User: What is the target, and what is its binding site like?

Target sequence: MSTPPITGEHGFLLLHGWQNRRPAAHWQSWLADRLTARGHAVTHPQLPEPDDPDLDTWLGELRTHLTASRPRTVVCHSLACLLWLHAAARGLVPAPVDRVLLVAPPSGSVLKGYAEVAAFAPPPVTPAHLAAAATYTRLVAADNDPYCPDGAAAVYAEPLGLPVDVLPGEAHLDLDAGYGSWPSLLDWCLDPSNSTPVTPR

Starting nanobody (VHH) sequence: QVQLQESGGGLVQAGGSLRLSCAASGYTLKLLNTAWYRQAPGKEREFVAAIEVFGYINYADSVKGRFTISRDNAKNTVYLQMNSLKPEDTAVYYCAARRQGSGPEDYYWGQGTQVTVSS

Backbone model:
């Protein structure tokens, strides 16, 4: 028996990365519009001071949104992936969400080259931390992301035991890579079985 | 916020070389995605090359193998080395910079520098 599709209200939290002010053309903005049009509750907040972010401030914002909107699915892009790992490592997710999608996480080695984001370098996070934060966690990343040159599958998915979609040649999965819309990611969001593959835009 | 000043344009014979410079003030190019665009008379402005915050580089197909983009963080300057120049490379070349998480509408633009390639 297949799991029925997500219909009716399902809470989504979409989290942007470094230097991002939620451009209307970005796939996360597109996703928010498509999910809202389908009757889902969507929160896509502006995290403060995105050019020079403070980890503790962003963790507080995340906690506020998790408590206020109680999303069932959280979708993180780039630096927000590390925000989620820090929240999980510190036990800051008050009850597990149903699903988390981690899209294009930068590596610690890259982040440590920039004072503005060095504090977001990955914590000593474990599979148990992630399981306490979400029932299901999945990674999506390109094999040539300059923000994670060793490959996010090797850096994150393998050590943490995460299912992963590796997208050849798609770079950072951002506007510069052509990610203004992303139909397969929307399909994944609408599929409660988590079986829909995320493929290139 | 950031101000961009191009230099290094001029007249050159086909097959020759030029190096364009884009010097920035008011903000560091280390934290920005920087690109070169060009506009020939009567044509739309077109992408030439880009270098991103974390060093990712891409080129338009028409310039691959002939042009090289680079960044010198100590001088807060981005360069475009143009080799094997052709008459169709004649254009005003613009430097543009933006935050890596923003859209193309948020580019800061320089005033441009003229490159003329004679046959």
């Amino acid at each position: 028996m297949s799991t029925p599709p997500i219909t009716g209200e399902h809470g989504f939290l979409l989290l942007h990365g470094w230097q991002n002010r939620r451009p209307a053309a970005h796939w996360q903005s597109w996703l928010a519009d498509r999910l809202t049009a389908r009757g889902h509750a969507v929160t896509h907040p502006q995290l403060p001071e995105p050019d020079d972010p403070d980890l503790d401030t962003w963790l507080g914002e995340l906690r506020t949104h998790l408590t206020a909107s109680r999303p069932r699915t959280v979708v993180c892009h780039s630096l927000a992936c590390l925000l989620w790992l820090h929240a999980a490592a510190r036990g800051l997710v008050p009850a597990p969400v149903d699903r988390v999608l981690l899209v294009a996480p930068p590596s610690g080695s890259v982040l440590k080259g920039y004072a503005e984001v060095a504090a977001f370098a990955p914590p000593p996070v474990t599979p148990a931390h992630l399981a306490a934060a979400a029932t299901y966690t999945r990674l999506v990343a390109a094999d040539n992301d300059p923000y994670c040159p060793d490959g996010a599958a090797a850096v994150y998915a393998e050590p943490l035991g995460l299912p992963v979609d590796v997208l050849p040649g798609e770079a950072h999965l951002d506007l510069d890579a052509g990610y203004g819309s992303w139909p397969s990611l929307l399909d994944w969001c609408l599929d409660p079985s988590n079986s829909t593959p995320v493929t290139p835009r | 916020q950031v101000q961009l000043q191009e230099s290094g344009g001029g007249l050159v014979q086909a097959g020759g070389s030029l190096r364009l410079s884009c010097a920035a003030s008011g903000y560091t190019l280390k934290l920005l995605n920087t690109a070169w665009y060009r506009q020939a008379p009567g044509k739309e402005r077109e992408f030439v090359a880009a270098i991103e915050v974390f060093g990712y580089i891409n080129y338009a197909d028409s310039v691959k193998g002939r042009f090289t983009i680079s960044r010198d963080n100590a001088k807060n300057t981005v360069y475009l080395q143009m080799n094997s120049l052709k008459p169709e490379d004649t254009a005003v070349y613009y430097c543009a910079a933006r935050r890596q998480g923003s859209g193309p509408e948020d580019y800061y633009w320089g005033q441009g520098t003229q490159v003329t390639v004679s046959s």

Expert: The target is a hydrolase. Its site is mostly loops, with a cluster of rings (Trp18, Tyr114, Pro146, Tyr147), a polar stretch (Gln19, Asn20, His26) and several acidic residues (Asp51, Glu116, Asp174, Asp176). All structures and binding changes here are computed, not measured.

Numbering is sequential along each chain, with no antibody scheme. Every mutation is in the binder, and each variant is made from and compared with the template, the best design so far.

User: What is the expected binding outcome of p.Phe54Trp with p.Gly103Tyr?

Expert: Probably greatly diminished binding. In the template, Phe54 in CDR2 rests against target Trp18, Val110, Tyr114 and Tyr147, while Gly103 in CDR3 grazes target Pro23 and Leu175. Both mutations add bulk and may crowd the interface, but the variant cannot be placed reliably, and neither can be blamed alone.

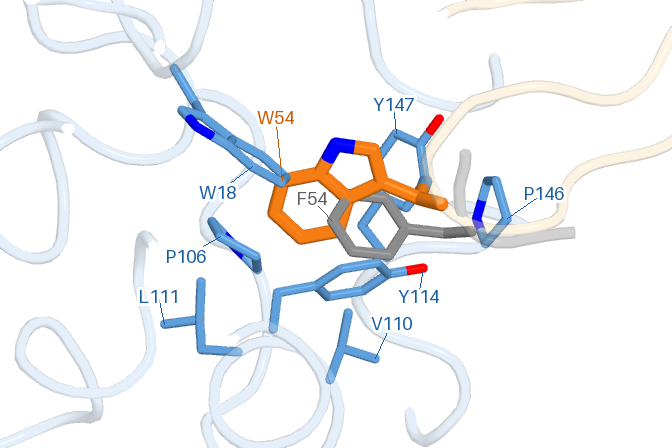
Close-up of p.Phe54Trp, with the old side chain gray, the new one orange and target residues, including Trp18, Tyr114 and Tyr147, blue. Dashes in these pictures mark polar contacts in a single prediction; a bond that most other predictions lack is treated as absent in the text.

User: Would the variant with p.Tyr27Lys and p.Gly101Leu outcompete the template?

Expert: No, it is predicted to lose heavily. Tyr27 in CDR1 only brushes target Gln19, whereas the backbone of Gly101 in CDR3 hydrogen-bonds to target Asn20. Leucine might disturb that close approach, though no dependable structure emerges to show it.

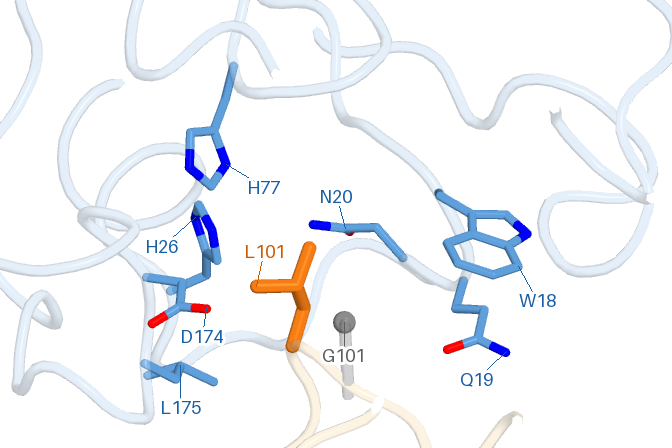
Mutation p.Gly101Leu beside target Asn20, His26, His77 and Asp174.

User: Does p.Gln100Asp with p.Gly103Ala weaken or strengthen the binder's grip?

Expert: It weakens the predicted grip severely. Gln100 in CDR3 hydrogen-bonds to target Tyr147 and the backbone of target Trp18, and its own backbone bonds to target Gln19. Aspartate is shorter and lacks the amide donor, so it may not sustain this network. The variant's position is uncertain, and the alanine could also contribute.

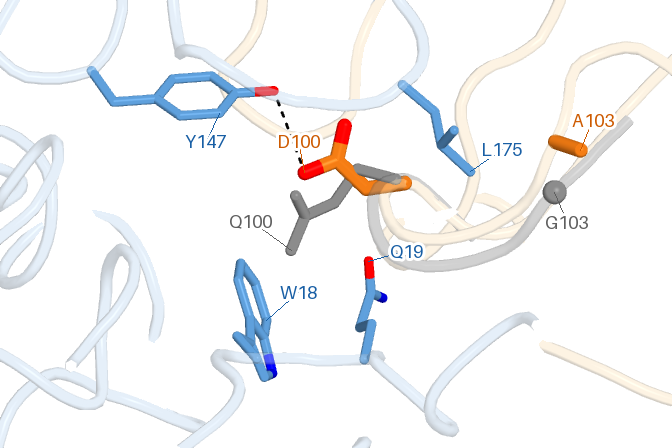
Mutations p.Gln100Asp and p.Gly103Ala with target Trp18, Gln19, Tyr147 and Leu175.

User: Tell me whether the p.Phe54Met variant gains or loses affinity.

Expert: Neither; predicted affinity is about the same, so the template stays. Methionine keeps the packing against target Val110, Tyr114 and Tyr147 and trades Trp18 for Pro146. Binder Val53 loses its contact with target Trp18 and its backbone bond to target Tyr114. A flexible hydrophobic side chain apparently substitutes for the ring.

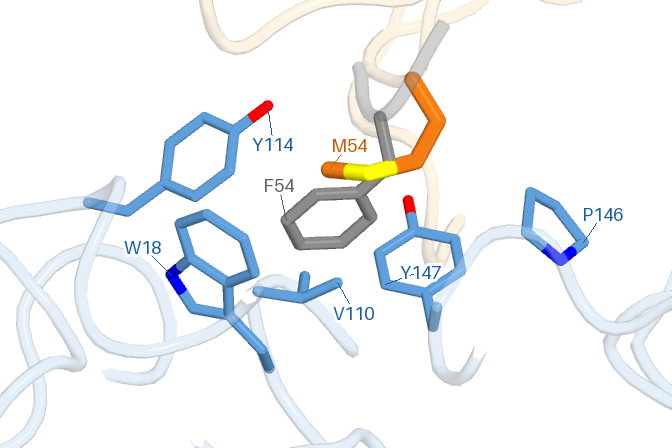
Mutation p.Phe54Met among target Trp18, Val110, Tyr114, Pro146 and Tyr147.

User: Can you tell me whether p.Arg99Pro improves or worsens binding?

Expert: It worsens predicted binding. Arg99 in CDR3 forms a salt bridge with target Asp51 and lies against target Gln19; proline keeps only the Gln19 contact. The bridge seems worth more than any repulsion from nearby target Arg21, although proline may also constrain the loop.

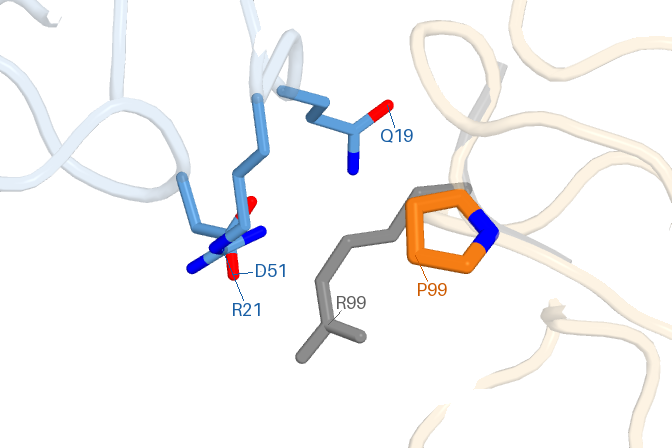
Mutation p.Arg99Pro near target Gln19, Arg21 and Asp51.

User: True or false: with p.Arg99Gly and p.Gly101Gln, the binder no longer binds as well as the template.

Expert: True, it is predicted to bind far less well. Glycine cannot bridge to target Asp51, and glutamine needs room where the binder's backbone meets target Asn20. Either could matter, but the modelled complex is too uncertain to say.

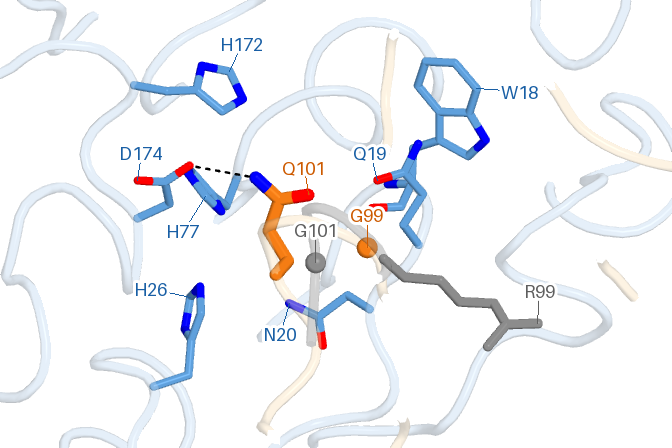
Mutations p.Gly101Gln and p.Arg99Gly with target Gln19, Asn20, His26 and Asp174.

User: What is the expected outcome of p.Leu31Val with p.Phe54Ile?

Expert: Probably greatly improved binding, and this variant becomes the template. In CDR1, Val31 keeps leucine's packing against target Trp18 and Tyr114 and its backbone bond to target Gln19, but no longer reaches target Glu116. Ile54 sits against target Tyr114, Pro146 and Tyr147, giving up Trp18 and Val110. Compact branched side chains may fit these rings better, though the contacts do not explain so large a gain or assign it to one mutation.

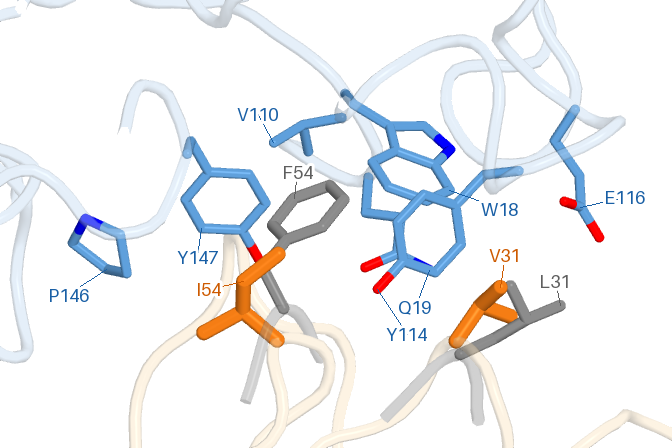
Mutations p.Phe54Ile and p.Leu31Val among target Trp18, Tyr114, Glu116, Pro146 and Tyr147.

User: Would the variant with p.Ile54Phe and p.Gln100Trp outcompete this template?

Expert: No, it is expected to lose by a wide margin, with no trustworthy placement on the target. Position 54 returns to its earlier ring, while tryptophan replaces the amide that bonds to target Trp18 and Tyr147. The indole may be too large there, but its effect is mixed with the reversion's.

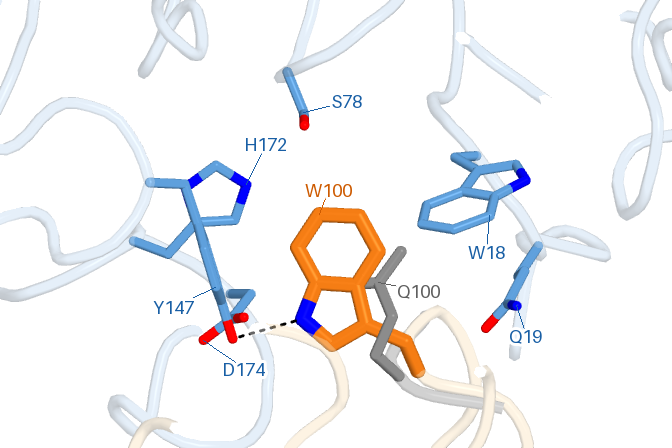
Mutation p.Gln100Trp beside target Trp18, Gln19 and Tyr147.

User: Does p.Asn33Leu with p.Gly101Tyr weaken or strengthen the grip?

Expert: It weakens the computed grip sharply. Asn33 in CDR1 hydrogen-bonds to target Asp176, which a leucine side chain cannot do. Gly101 now just skims target Trp18, Gln19, Asn20 and Pro23, and tyrosine may overfill that space. Both explanations are inferences, since the variant has no reliable bound structure.

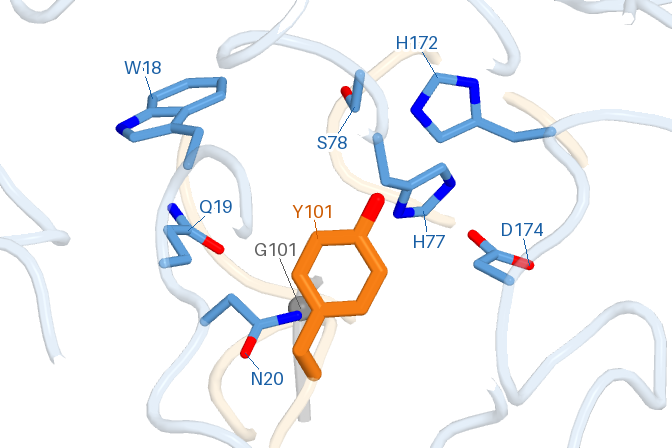
Mutation p.Gly101Tyr near target Trp18, Asn20, His77 and Asp174.

User: Tell me whether the variant with p.Val53Ile and p.Arg98Trp gains or loses affinity.

Expert: It loses a great deal of predicted affinity. Ile53 in CDR2 keeps valine's packing and backbone bond with target Tyr114 and also reaches target Trp18. In CDR3, Trp98 touches and hydrogen-bonds to target Asp176, but arginine's salt bridge is gone. Binder Gln100 also trades its bond to the backbone of target Trp18 for one to target Asp174. The lost charge and this shift may both cost.

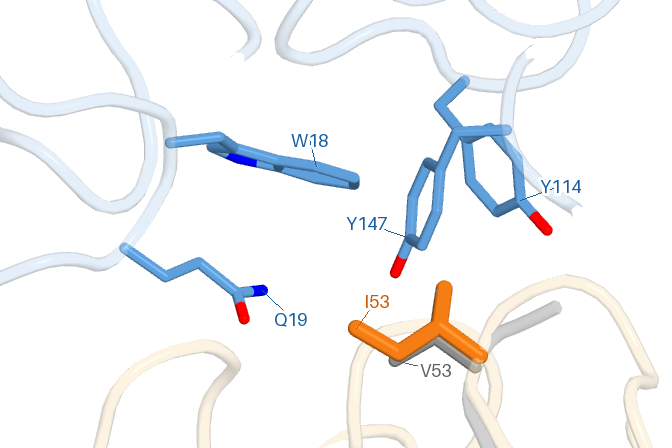
Mutation p.Val53Ile with target Trp18, Gln19, Tyr114 and Tyr147.

User: Can you tell me whether p.Val53Ile alone improves or worsens binding?

Expert: It worsens modelled binding. The contacts with target Tyr114 persist, yet binder Gln100 again switches from target Trp18 to Asp174. One extra carbon thus seems enough to disturb CDR3. The loss is smaller than the pair's, suggesting that p.Arg98Trp does harm of its own.

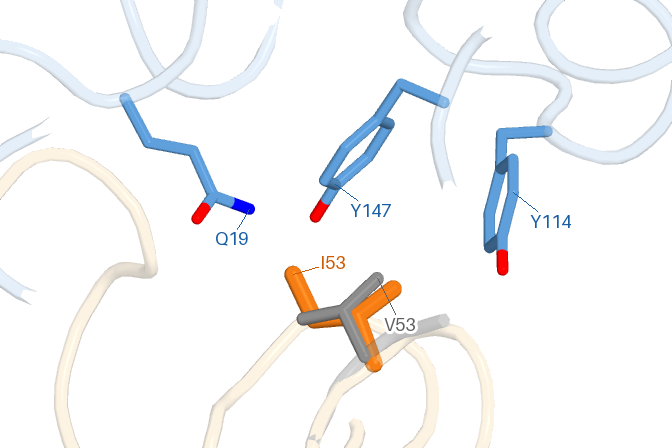
Mutation p.Val53Ile beside target Gln19, Tyr114 and Tyr147.

User: True or false: with p.Lys30Arg and p.Glu52Arg, the binder no longer binds as well as the template.

Expert: False; it is predicted to bind better, and both mutations enter the template. Glu52 in CDR2 holds a negative charge close to target Asp176, and arginine turns that likely repulsion into a salt bridge. In CDR1, Arg30 exchanges lysine's contacts with target Gly113 and Tyr114 for a salt bridge to target Glu116. Both complement the acidic surface, though their separate shares are unknown.

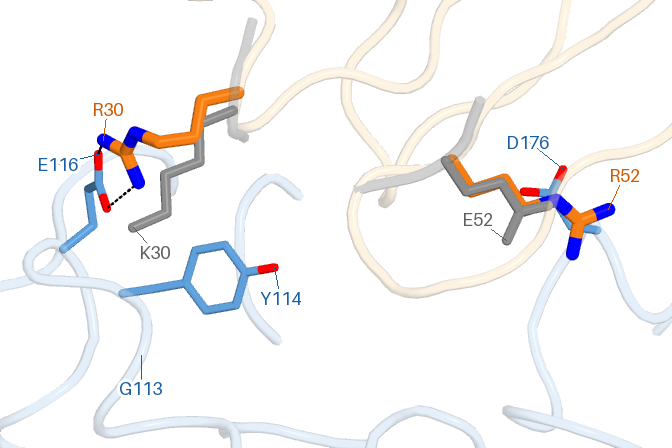
Mutations p.Lys30Arg and p.Glu52Arg with target Gly113, Tyr114, Glu116 and Asp176.

User: What is the expected outcome of p.Val53Phe with p.Ile54Tyr?

Expert: Probably much diminished binding. Phe53 touches target Trp18, Tyr114 and Tyr147 but loses the backbone bond to Tyr114. Tyr54 retains target Pro146 and Tyr147 while losing Tyr114, and binder Gln100 drops a hydrogen bond to target Gln19. Two adjacent rings may push CDR2 out of position.

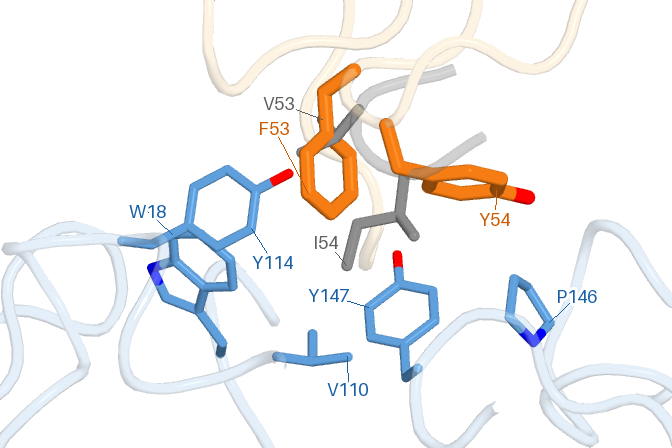
Mutations p.Ile54Tyr and p.Val53Phe among target Trp18, Tyr114, Pro146 and Tyr147.

User: Would the p.Arg98Leu variant outcompete the template?

Expert: No, it is predicted to lose. The salt bridge from position 98 to target Asp176 disappears, and leucine finds no lasting partner. Binder Arg52 also loses its packing against that aspartate, as does binder Tyr56 against target Pro146. Like the tryptophan variant, this points to a need for positive charge at 98.

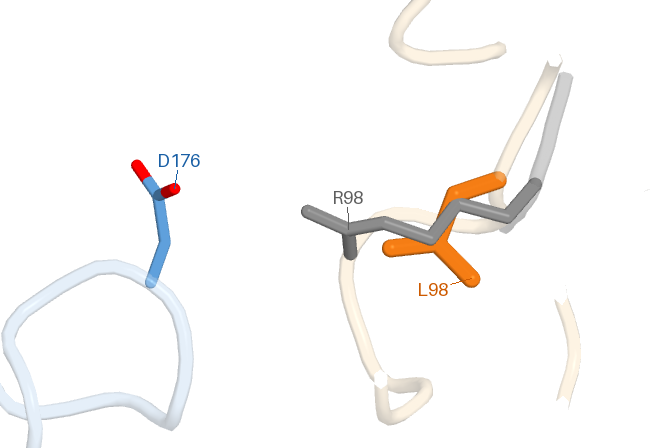
Mutation p.Arg98Leu near target Asp176.

User: Does p.Gln100Leu with p.Gly101Leu weaken or strengthen the grip?

Expert: It weakens the predicted grip greatly. Leu100 still lies against target Trp18 and Gln19 and keeps its backbone bond, but loses glutamine's side-chain bonds to target Gln19 and Tyr147. Leu101 reaches target Gly17, His77 and Asp174. Greasy contact seems a poor exchange for hydrogen bonds in this polar region.

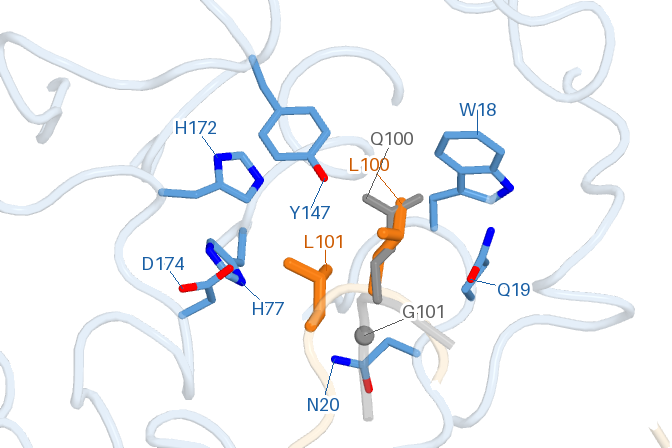
Mutations p.Gly101Leu and p.Gln100Leu with target Trp18, Gln19, His77, Tyr147 and Asp174.

User: Tell me whether the p.Gly101Asp variant gains or loses affinity.

Expert: It gains predicted affinity and becomes the template. Where glycine makes only glancing contact, aspartate hydrogen-bonds to target Asn20, His26 and the backbone of Leu175. These bonds apparently outweigh the like charge of nearby target Asp174 and some lost packing by binder Val31 and Gln100. Position 101 therefore has room for a short polar side chain; the larger ones tried there all come with a second mutation, which clouds their effect.

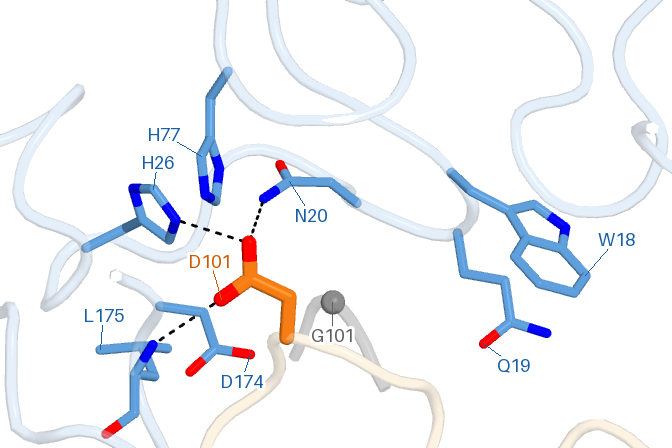
Mutation p.Gly101Asp beside target Asn20, His26, Asp174 and Leu175.

User: Can you tell me whether p.Arg52Lys improves or worsens binding?

Expert: Neither; the prediction looks neutral, so the template keeps arginine. Lysine makes the same packing contact and salt bridge with target Asp176, suggesting that positive charge matters more here than the shape of the group carrying it.

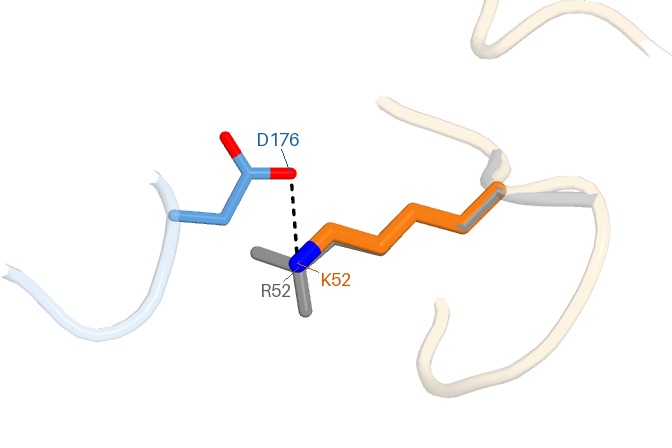
Mutation p.Arg52Lys next to target Asp176.

User: True or false: with p.Ile54Phe and p.Tyr56Gly, the binder no longer binds as well as the template.

Expert: False; it is expected to bind about as well, and the template stays. Phe54 adds target Val110 to isoleucine's contacts, while Gly56 in CDR2 loses tyrosine's bond to the backbone of target Asn144. Binder Arg30 leaves target Glu116 for Gly113 and Tyr114. Binder Val31 regains contact with target Tyr114 as binder Val53 loses its backbone bond there. These gains and losses may cancel.

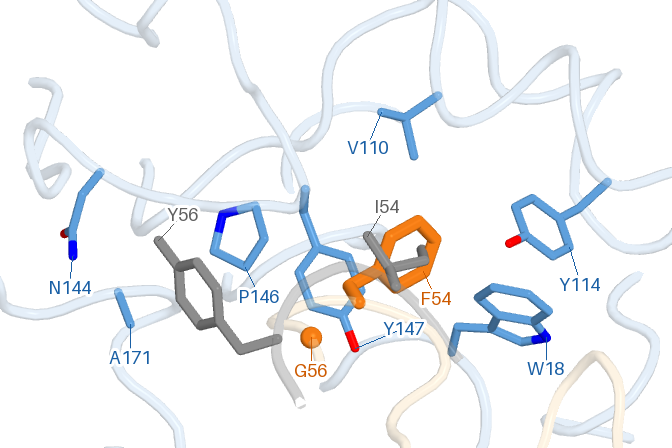
Mutations p.Ile54Phe and p.Tyr56Gly among target Val110, Tyr114, Asn144, Pro146 and Tyr147.

User: Which design is best overall?

Expert: The template carrying p.Lys30Arg, p.Leu31Val, p.Glu52Arg, p.Phe54Ile and p.Gly101Asp. It is predicted to bind far better than the starting design, with a confidently modelled interface.

Final sequence: QVQLQESGGGLVQAGGSLRLSCAASGYTLRVLNTAWYRQAPGKEREFVAAIRVIGYINYADSVKGRFTISRDNAKNTVYLQMNSLKPEDTAVYYCAARRQDSGPEDYYWGQGTQVTVSS

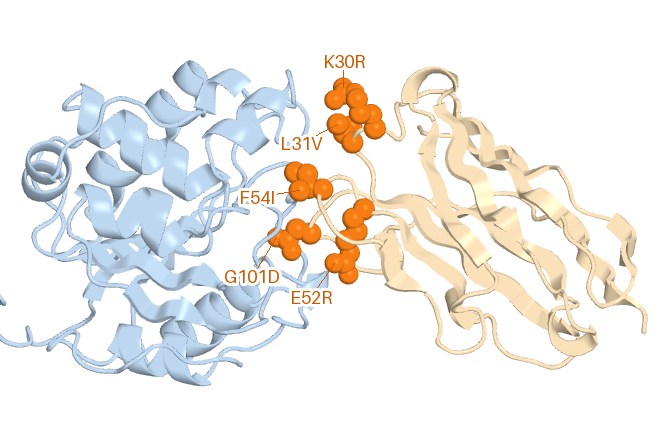
The whole final complex, with the target pale blue, the binder pale orange and side chains that differ from the start as orange spheres.

User: What does this target want from a binder?

Expert: The predictions favor positive charges facing three of its acids. Binder Arg98 and either arginine or lysine at 52 pair with target Asp176, which also accepts a hydrogen bond from binder Asn33. Binder Arg99 pairs with target Asp51, and binder Arg30, whose individual value is less certain, with target Glu116.

Against the target's rings, they favor compact hydrophobic side chains: valine at binder positions 31 and 53 and isoleucine at 54. Position 54 appears more forgiving than 53, since methionine and phenylalanine each occur there in a neutral variant. At the polar stretch, they favor hydrogen-bonding partners, with binder Gln100 meeting target Gln19 and Tyr147, and binder Asp101 meeting target Asn20, His26 and Leu175.

They argue against enlarging binder Val53 or removing the charge at 98 or 99. On the weaker evidence of paired mutations, they also disfavor an acid at 52, tryptophan or tyrosine at 54, replacing Gln100, and bulky side chains at 101.